# A helical minibinder on an Spx/MgsR family protein

Our starting design was a 71-residue minibinder, set against a bacterial RNA polymerase-binding regulatory protein of the Spx/MgsR family.

Target sequence: MTTTIYGIPNCQTVQKALKWLDNNNIAYTFWDYKKLGIDKSHLEKWCNMHTWQKVLNQSGMMWRKASPEAKEKVIDQASAIEYMITTPTSIKRPIIESDSKIVIGFNPESYATIFG

Starting binder sequence: ESVHQRFRDRFRRYFFELAEGASPRQRERLMEAQALYNRALVAAKRLGAGGELYRRLYDYFRRDLDRIVQQ

Computed backbone of the complex, before any changes:
Amino acid sequence: MTTTIYGIPNCQTVQKALKWLDNNNIAYTFWDYKKLGIDKSHLEKWCNMHTWQKVLNQSGMMWRKASPEAKEKVIDQASAIEYMITTPTSIKRPIIESDSKIVIGFNPESYATIFG
Amino acid sequence: ESVHQRFRDRFRRYFFELAEGASPRQRERLMEAQALYNRALVAAKRLGAGGELYRRLYDYFRRDLDRIVQQ
């Protein structure tokens, strides 16, 4: 019933997800967490559902280039959430929240299951 | 760029301009308005609506956004 997509609008992966939703006539609300930030409660919900390791983008060049000091501080869900609040570009994108379901990334098979 | 996509993107840009300076309560109300607008746009697309309906929907909901941030 209620679908929200979180991400950054100029990201190619987010645009692929938006195009999929548009092509399938899914009404959605978009939240740009780089422009508006993201609160702790959303990050807690996502990390509880999937794990902080799946929500935090540890595969990207920005994480690979982050200082050893920054990486050492991110050791559990609480520290990962604090890092993502201050560094929203470190959150995997997009994240789709539809009713009680949360999908991380562009995943058309998961989207088809949720919306199909 | 379809007329549906054009009005969705225009509204989204205006929404974020207002939301950036808005309080948390105002942001909740702005998100509710966005949800209603997006549902109206999907309905308009399914009906094969022309540009005039899209323009009227945009004008109506843009004024709603304005009222929210002026409260």

All the structures here were computed, and every effect on binding was a prediction drawn from those models, with nothing measured.

The binder laid two helices across a stretch of the target running from helical D22, through a loop (N25 to Y28) and a strand (T29 to D32), to helical K35 and L36. On binder helix 1, R8 reached target D22 and Y28, F16 spread across the strand and onto K35 and L36, and A19 sat against L36. Binder helix 2 ran back along the site, with R27 and M31 on target W31, Q34 and N38 hydrogen-bonded to the target's backbone, and V42 and K45 at the loop.

Each mutant was made from the best design so far, which we will call the reference, and compared with it. Mutations always refer to the binder.

## The strand and the neighboring helices

With F15->D, the binder was predicted to grip the target far worse. F15 had only grazed target F30, yet the mutant could not be placed reliably. Perhaps the ring mattered for supporting the binder's own helices, or a carboxylate was costly beside an aromatic surface.

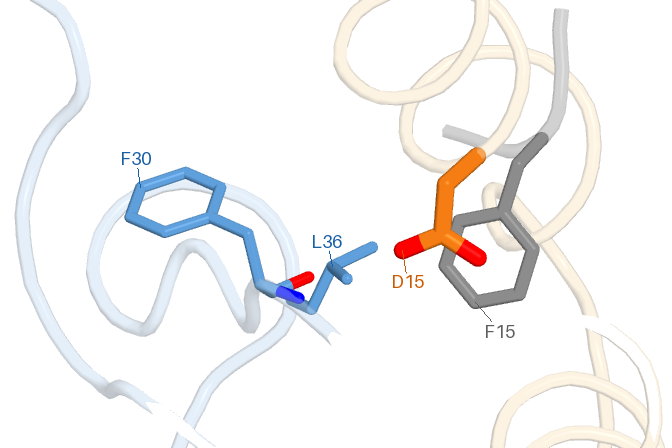
F15->D near target F30 and L36, with the old side chain in gray, the new one in orange and the target's residues in blue. Here and below, any dashes link polar atoms that lie close in one sampled model; the text goes by what most predictions agree on, which may be fewer bonds.

Within the binder, the Q34->F change sharply decreased its predicted affinity. Q34 had rested on target T29 and hydrogen-bonded to the backbone of F30. A phenyl ring cannot make that bond, which may be why no dependable complex emerged.

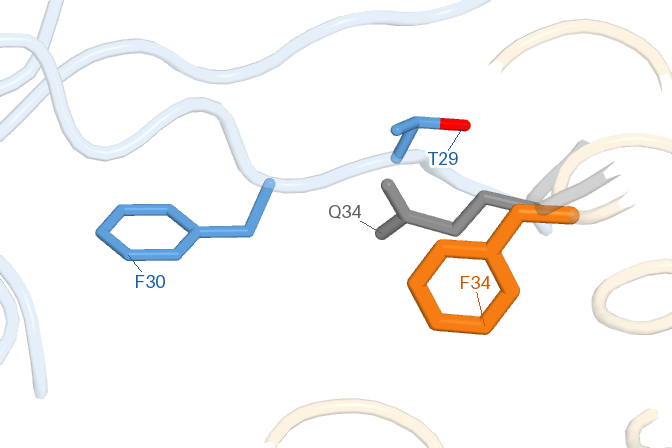
Q34->F beside target T29 and F30.

R8->K was evaluated next, and the computed call was neutral. Lysine kept the salt bridge to target D22 but lost the hydrogen bond to Y28. Binder R12 took up a bond to Y28 and left F30, plausibly compensating. We stayed with the starting design.

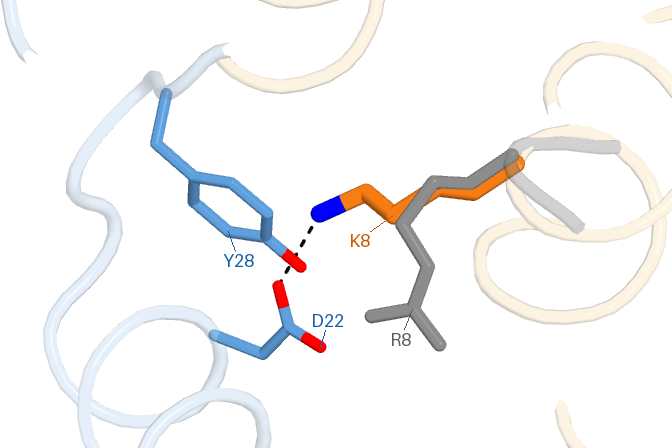
R8->K with target D22 and Y28.

With A19->D, the modelled grip was much weaker. The alanine's methyl group had lain against target L36, and the aspartate mutant found no convincing position. Pressing a charge against leucine would cost it its water and offer no partner in return.

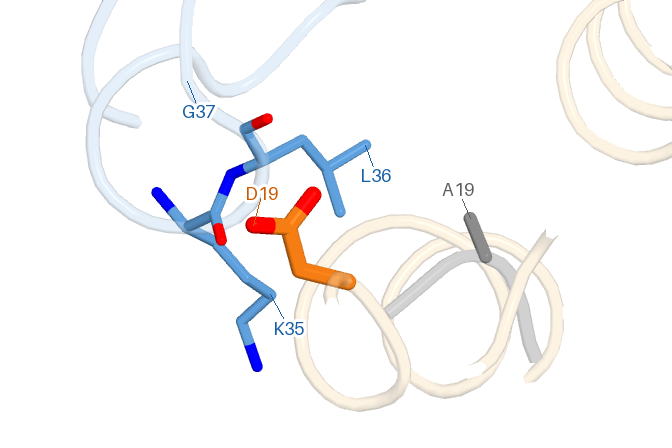
A19->D, laid onto the earlier design's pose, near target K35, L36 and G37.

Together, E20->I and R39->M left the predicted affinity about the same, and neither was kept. Binder E20 had leaned on target K35, whereas isoleucine just brushed L36. Methionine lay on target A27 as arginine had, suggesting that this contact needed only the hydrocarbon part of the side chain.

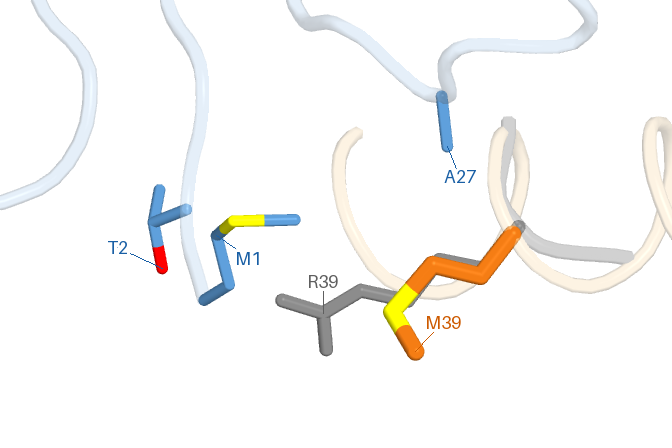
R39->M near target M1, T2 and A27.

For V42->H, the computed call was strongly unfavorable. Valine had fitted against N25 and A27 in the target's loop, and with histidine the binder's placement became uncertain. The larger, more polar ring probably did not suit that close approach.

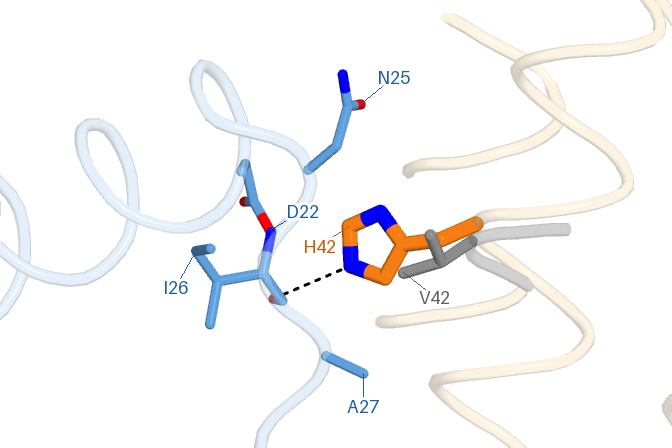
V42->H beside target D22, N25, I26 and A27.

With A19->I, the binder was expected to hold the target far less well. Isoleucine is a natural partner for a leucine such as target L36, but no trustworthy pose resulted. Taken with the aspartate mutant, this suggested that position 19 had little room for anything beyond alanine, charged or not.

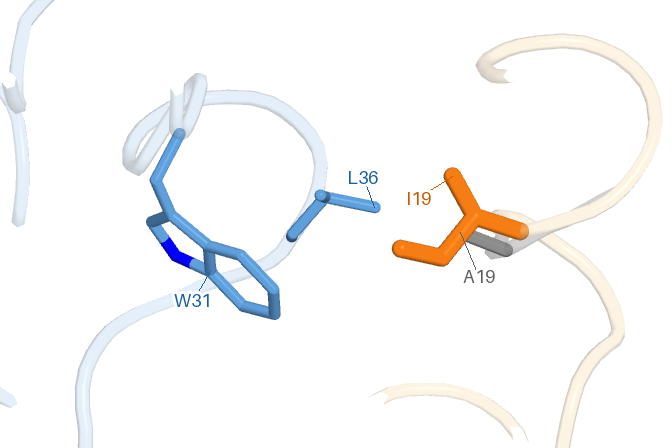
A19->I near target W31 and L36.

The F16->D change greatly increased the predicted affinity. Phenylalanine had covered target F30, W31, D32, K35 and L36, while aspartate rested only on K35 and sat close to the like charge of D32. Elsewhere, however, binder R8 settled onto target Y28, R12 onto P9, and F15 onto W31. The bulky ring may have kept the rest of helix 1 from seating, so its many contacts were a poor guide to its worth. This mutant became the reference.

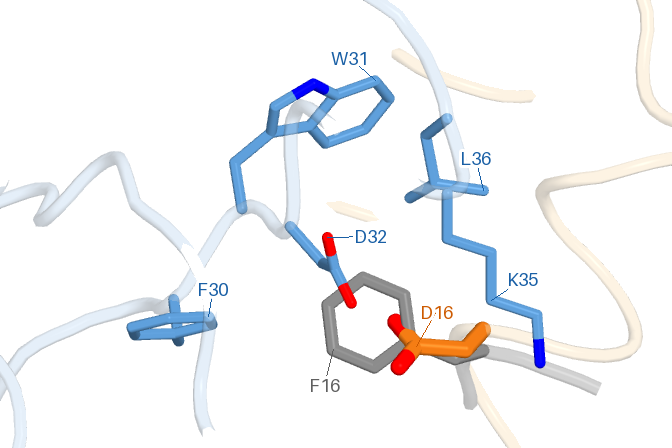
F16->D with target F30, W31, D32, K35 and L36.

## The loop and the aromatic surface

N38->W and V42->T were evaluated together, and the prediction was strongly unfavorable. N38 had touched target Y28 and bonded to its backbone, and V42 had lain on N25 and A27. The mutant had no reliable pose. Tryptophan could have crowded the loop, or threonine could have spoiled a nonpolar contact, and the pair did not let us separate the two.

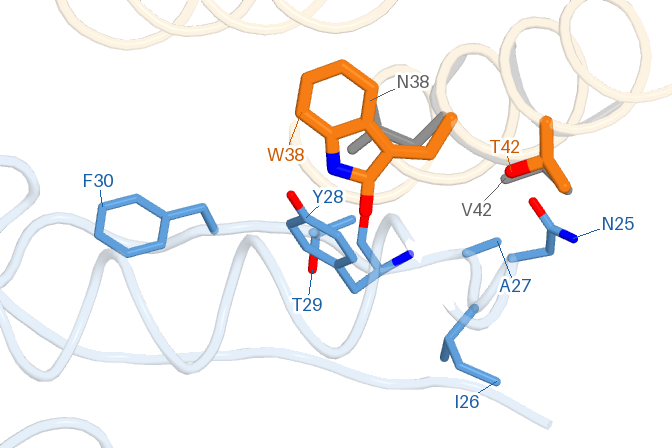
N38->W and V42->T along target N25 to F30.

With F15->Q and R27->F, the modelled binder gripped far worse and sat in a different pose. Both original residues had touched target W31, and R27 had also bonded to the backbone of L36. Now binder Q15 bonded to the backbone of target F30 and touched L36, while F27 lay on T29. These new contacts apparently did not make up for leaving W31, though neither mutation could be blamed alone.

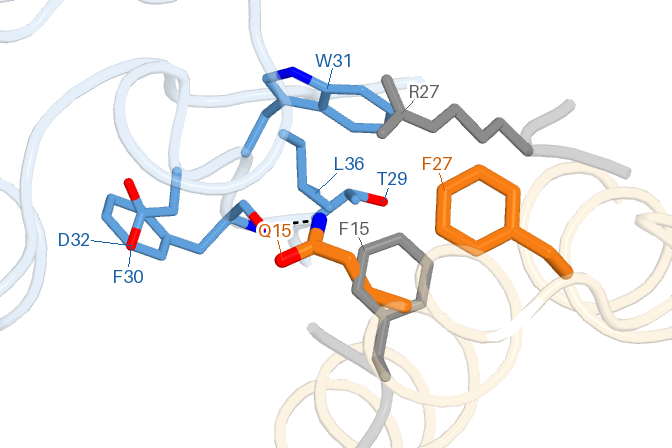
F15->Q and R27->F near target T29, F30, W31, D32 and L36.

The R12->I change made no real difference to predicted affinity. Isoleucine covered target P9 and F30 just as arginine had, so the charge seemed dispensable. Nearby, binder R8 left target Y28 for Q15 and L18, binder H4 met target D22, and binder F15 lost W31. These shifts seem to have balanced out, and the reference stood.

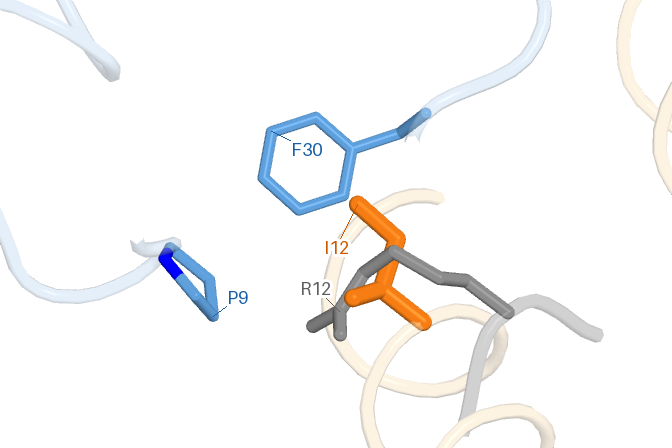
R12->I against target P9 and F30.

K45->Y drew a strongly unfavorable prediction. Lysine had hydrogen-bonded to target N25 and to the backbone of D22, whereas tyrosine merely rested on N25. A flexible, positively charged donor is well suited to the exposed carbonyls at the end of a helix, and the ring evidently could not stand in for it.

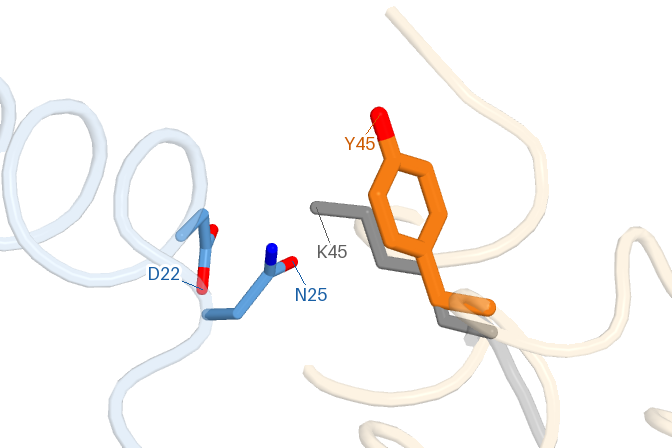
K45->Y beside target D22 and N25.

With N38->S, the binder was predicted to grip better. Serine preserved the hydrogen bond to the backbone of target Y28, and its side-on contact moved from Y28 to A27. Making the same bond with a shorter side chain may have let helix 2 lie more comfortably against the loop. The new reference carried both D16 and S38.

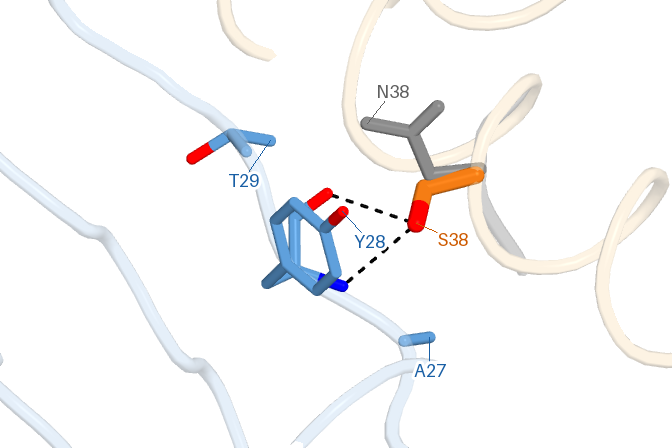
N38->S with target A27, Y28 and T29.

## Helix 1 and its partners on helix 2

In combination, F15->P and D16->E greatly decreased the computed affinity. Proline made no lasting contact where F15 had met target W31. Glutamate moved from target K35 to F30 and remained near the negative D32. Binder R8 also lost its bond to target Y28, and R12 lost P9. Proline lacks the backbone NH that a helix needs, making it a natural suspect, but the longer acid could have contributed.

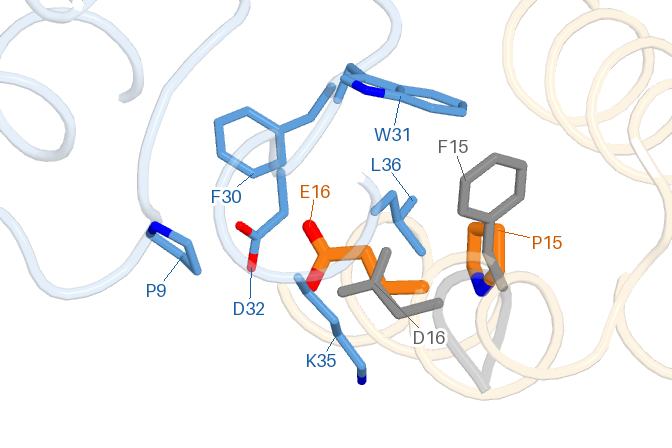
F15->P and D16->E near target P9, F30, W31, D32, K35 and L36.

F11->V and D16->T were evaluated as a pair, and the computed call was favorable. Position 11 had no persistent target contact before or after. Threonine lay on target K35 and L36 and removed the like charge beside D32, an appealing explanation, although an indirect effect of valine could not be excluded. Binder H4 and Q5 now touched target D22, while R8 gave up its salt bridge there and shifted its hydrogen bond to the backbone of Y28. Both mutations joined S38 in the reference.

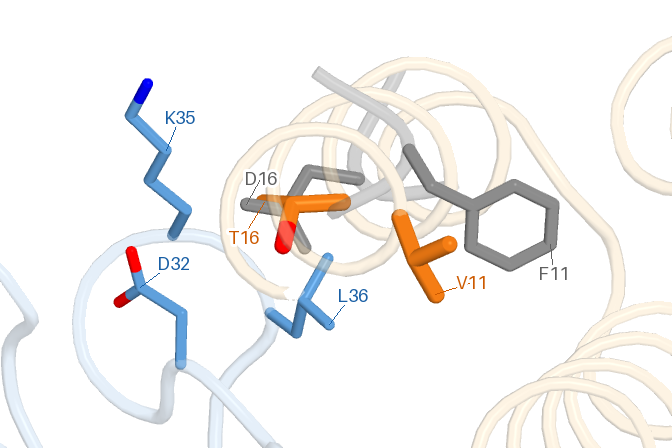
F11->V and D16->T, with target D32, K35 and L36.

With R8->E and Q34->R, the predicted grip was weaker. Glutamate lost arginine's hold on target Y28 and brought a negative charge close to D22. Arginine at 34 still lay on target T29 but lacked the bond to the backbone of F30. Binder Q5, F15 and R39 also lost their contacts with target D22, L36 and A27, respectively. Either mutation could have started this loosening.

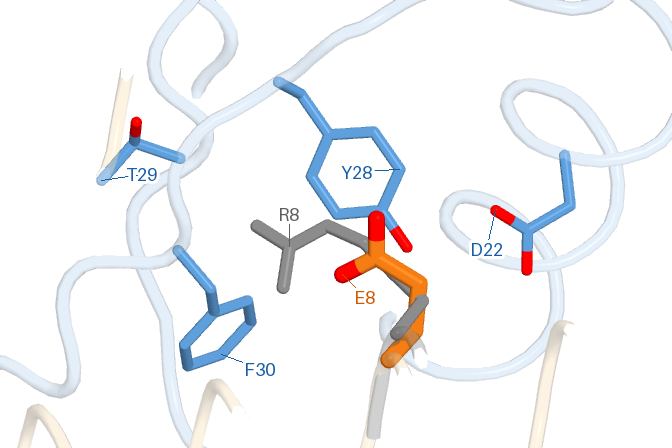
R8->E near target D22, Y28, T29 and F30.

Introducing A19->D and S38->M lowered the expected affinity drastically, leaving no credible pose. The mutations replaced the methyl group on target L36 and the hydroxyl bonded to the backbone of Y28. Since A19->D alone had been enough to unseat the starting design, we learned little about methionine at 38.

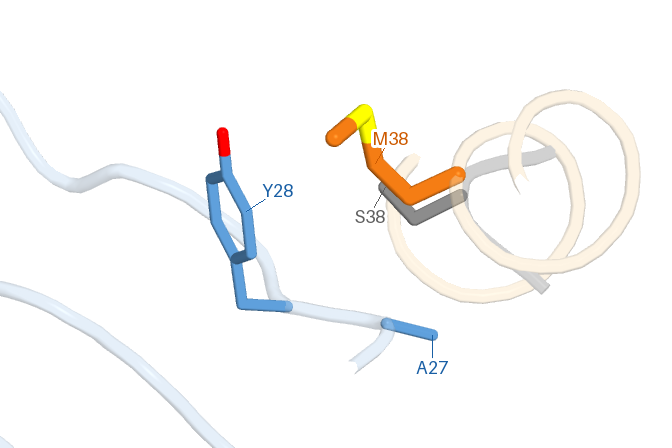
S38->M beside target A27 and Y28.

For F15->L, the modelled call was unfavorable, and the reference was retained. In that reference, F15 touched target W31 and L36, while leucine held neither consistently. Binder R8 returned to its salt bridge with target D22 and lost the bond to the backbone of Y28. Being hydrophobic was apparently not enough at position 15, where the ring's reach and flat face probably mattered.

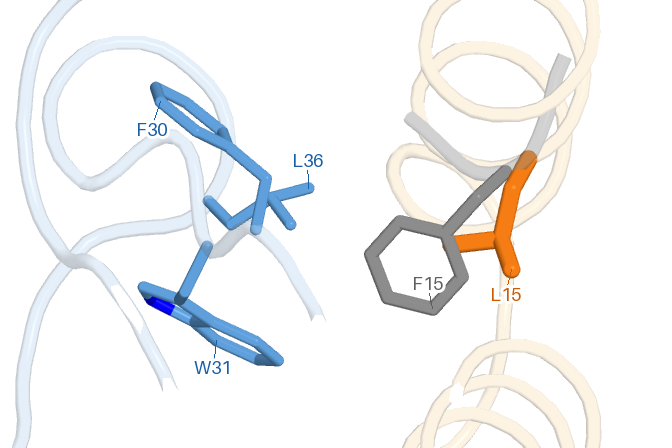
F15->L near target F30, W31 and L36.

## The whole interface

The best design carried F11->V, F16->T (by way of aspartate) and N38->S. It was predicted to bind far better than the starting design, with a confidently modelled interface.

Final binder sequence: ESVHQRFRDRVRRYFTELAEGASPRQRERLMEAQALYSRALVAAKRLGAGGELYRRLYDYFRRDLDRIVQQ

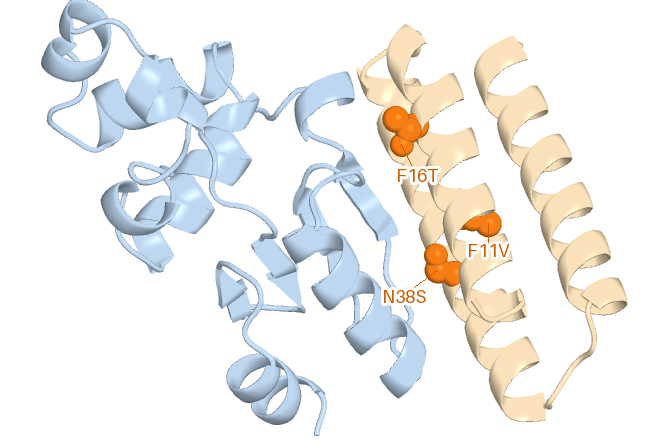
The final complex, with the target in pale blue, the binder in pale orange and the side chains that differ from the start as orange spheres.

So what did this target want? The predictions favored hydrogen bonds to its exposed backbone, from binder Q34 to target F30, S38 to Y28, and K45 to D22. Aromatic replacements at 34 and 45 fared very poorly. Binder R8 and R27 also bonded to the backbone, at target Y28 and L36. Lysine was tolerated at 8 in the starting design, while an acid there, close to target D22, appeared only in a weaker pair.

Around target W31 and L36, the models favored phenylalanine at binder position 15, with R27 and M31 alongside, although M31 was never varied. They were more permissive at 12, and at 20 and 39 when changed together, where nonpolar replacements made little difference.

Where the helices came close to the target, the predictions favored compact side chains: threonine at 16, alanine at 19, serine at 38 and valine at 42. They argued for avoiding bulk at those positions, acids at 15 and 19, and any replacement that gave up a backbone hydrogen bond for a larger ring.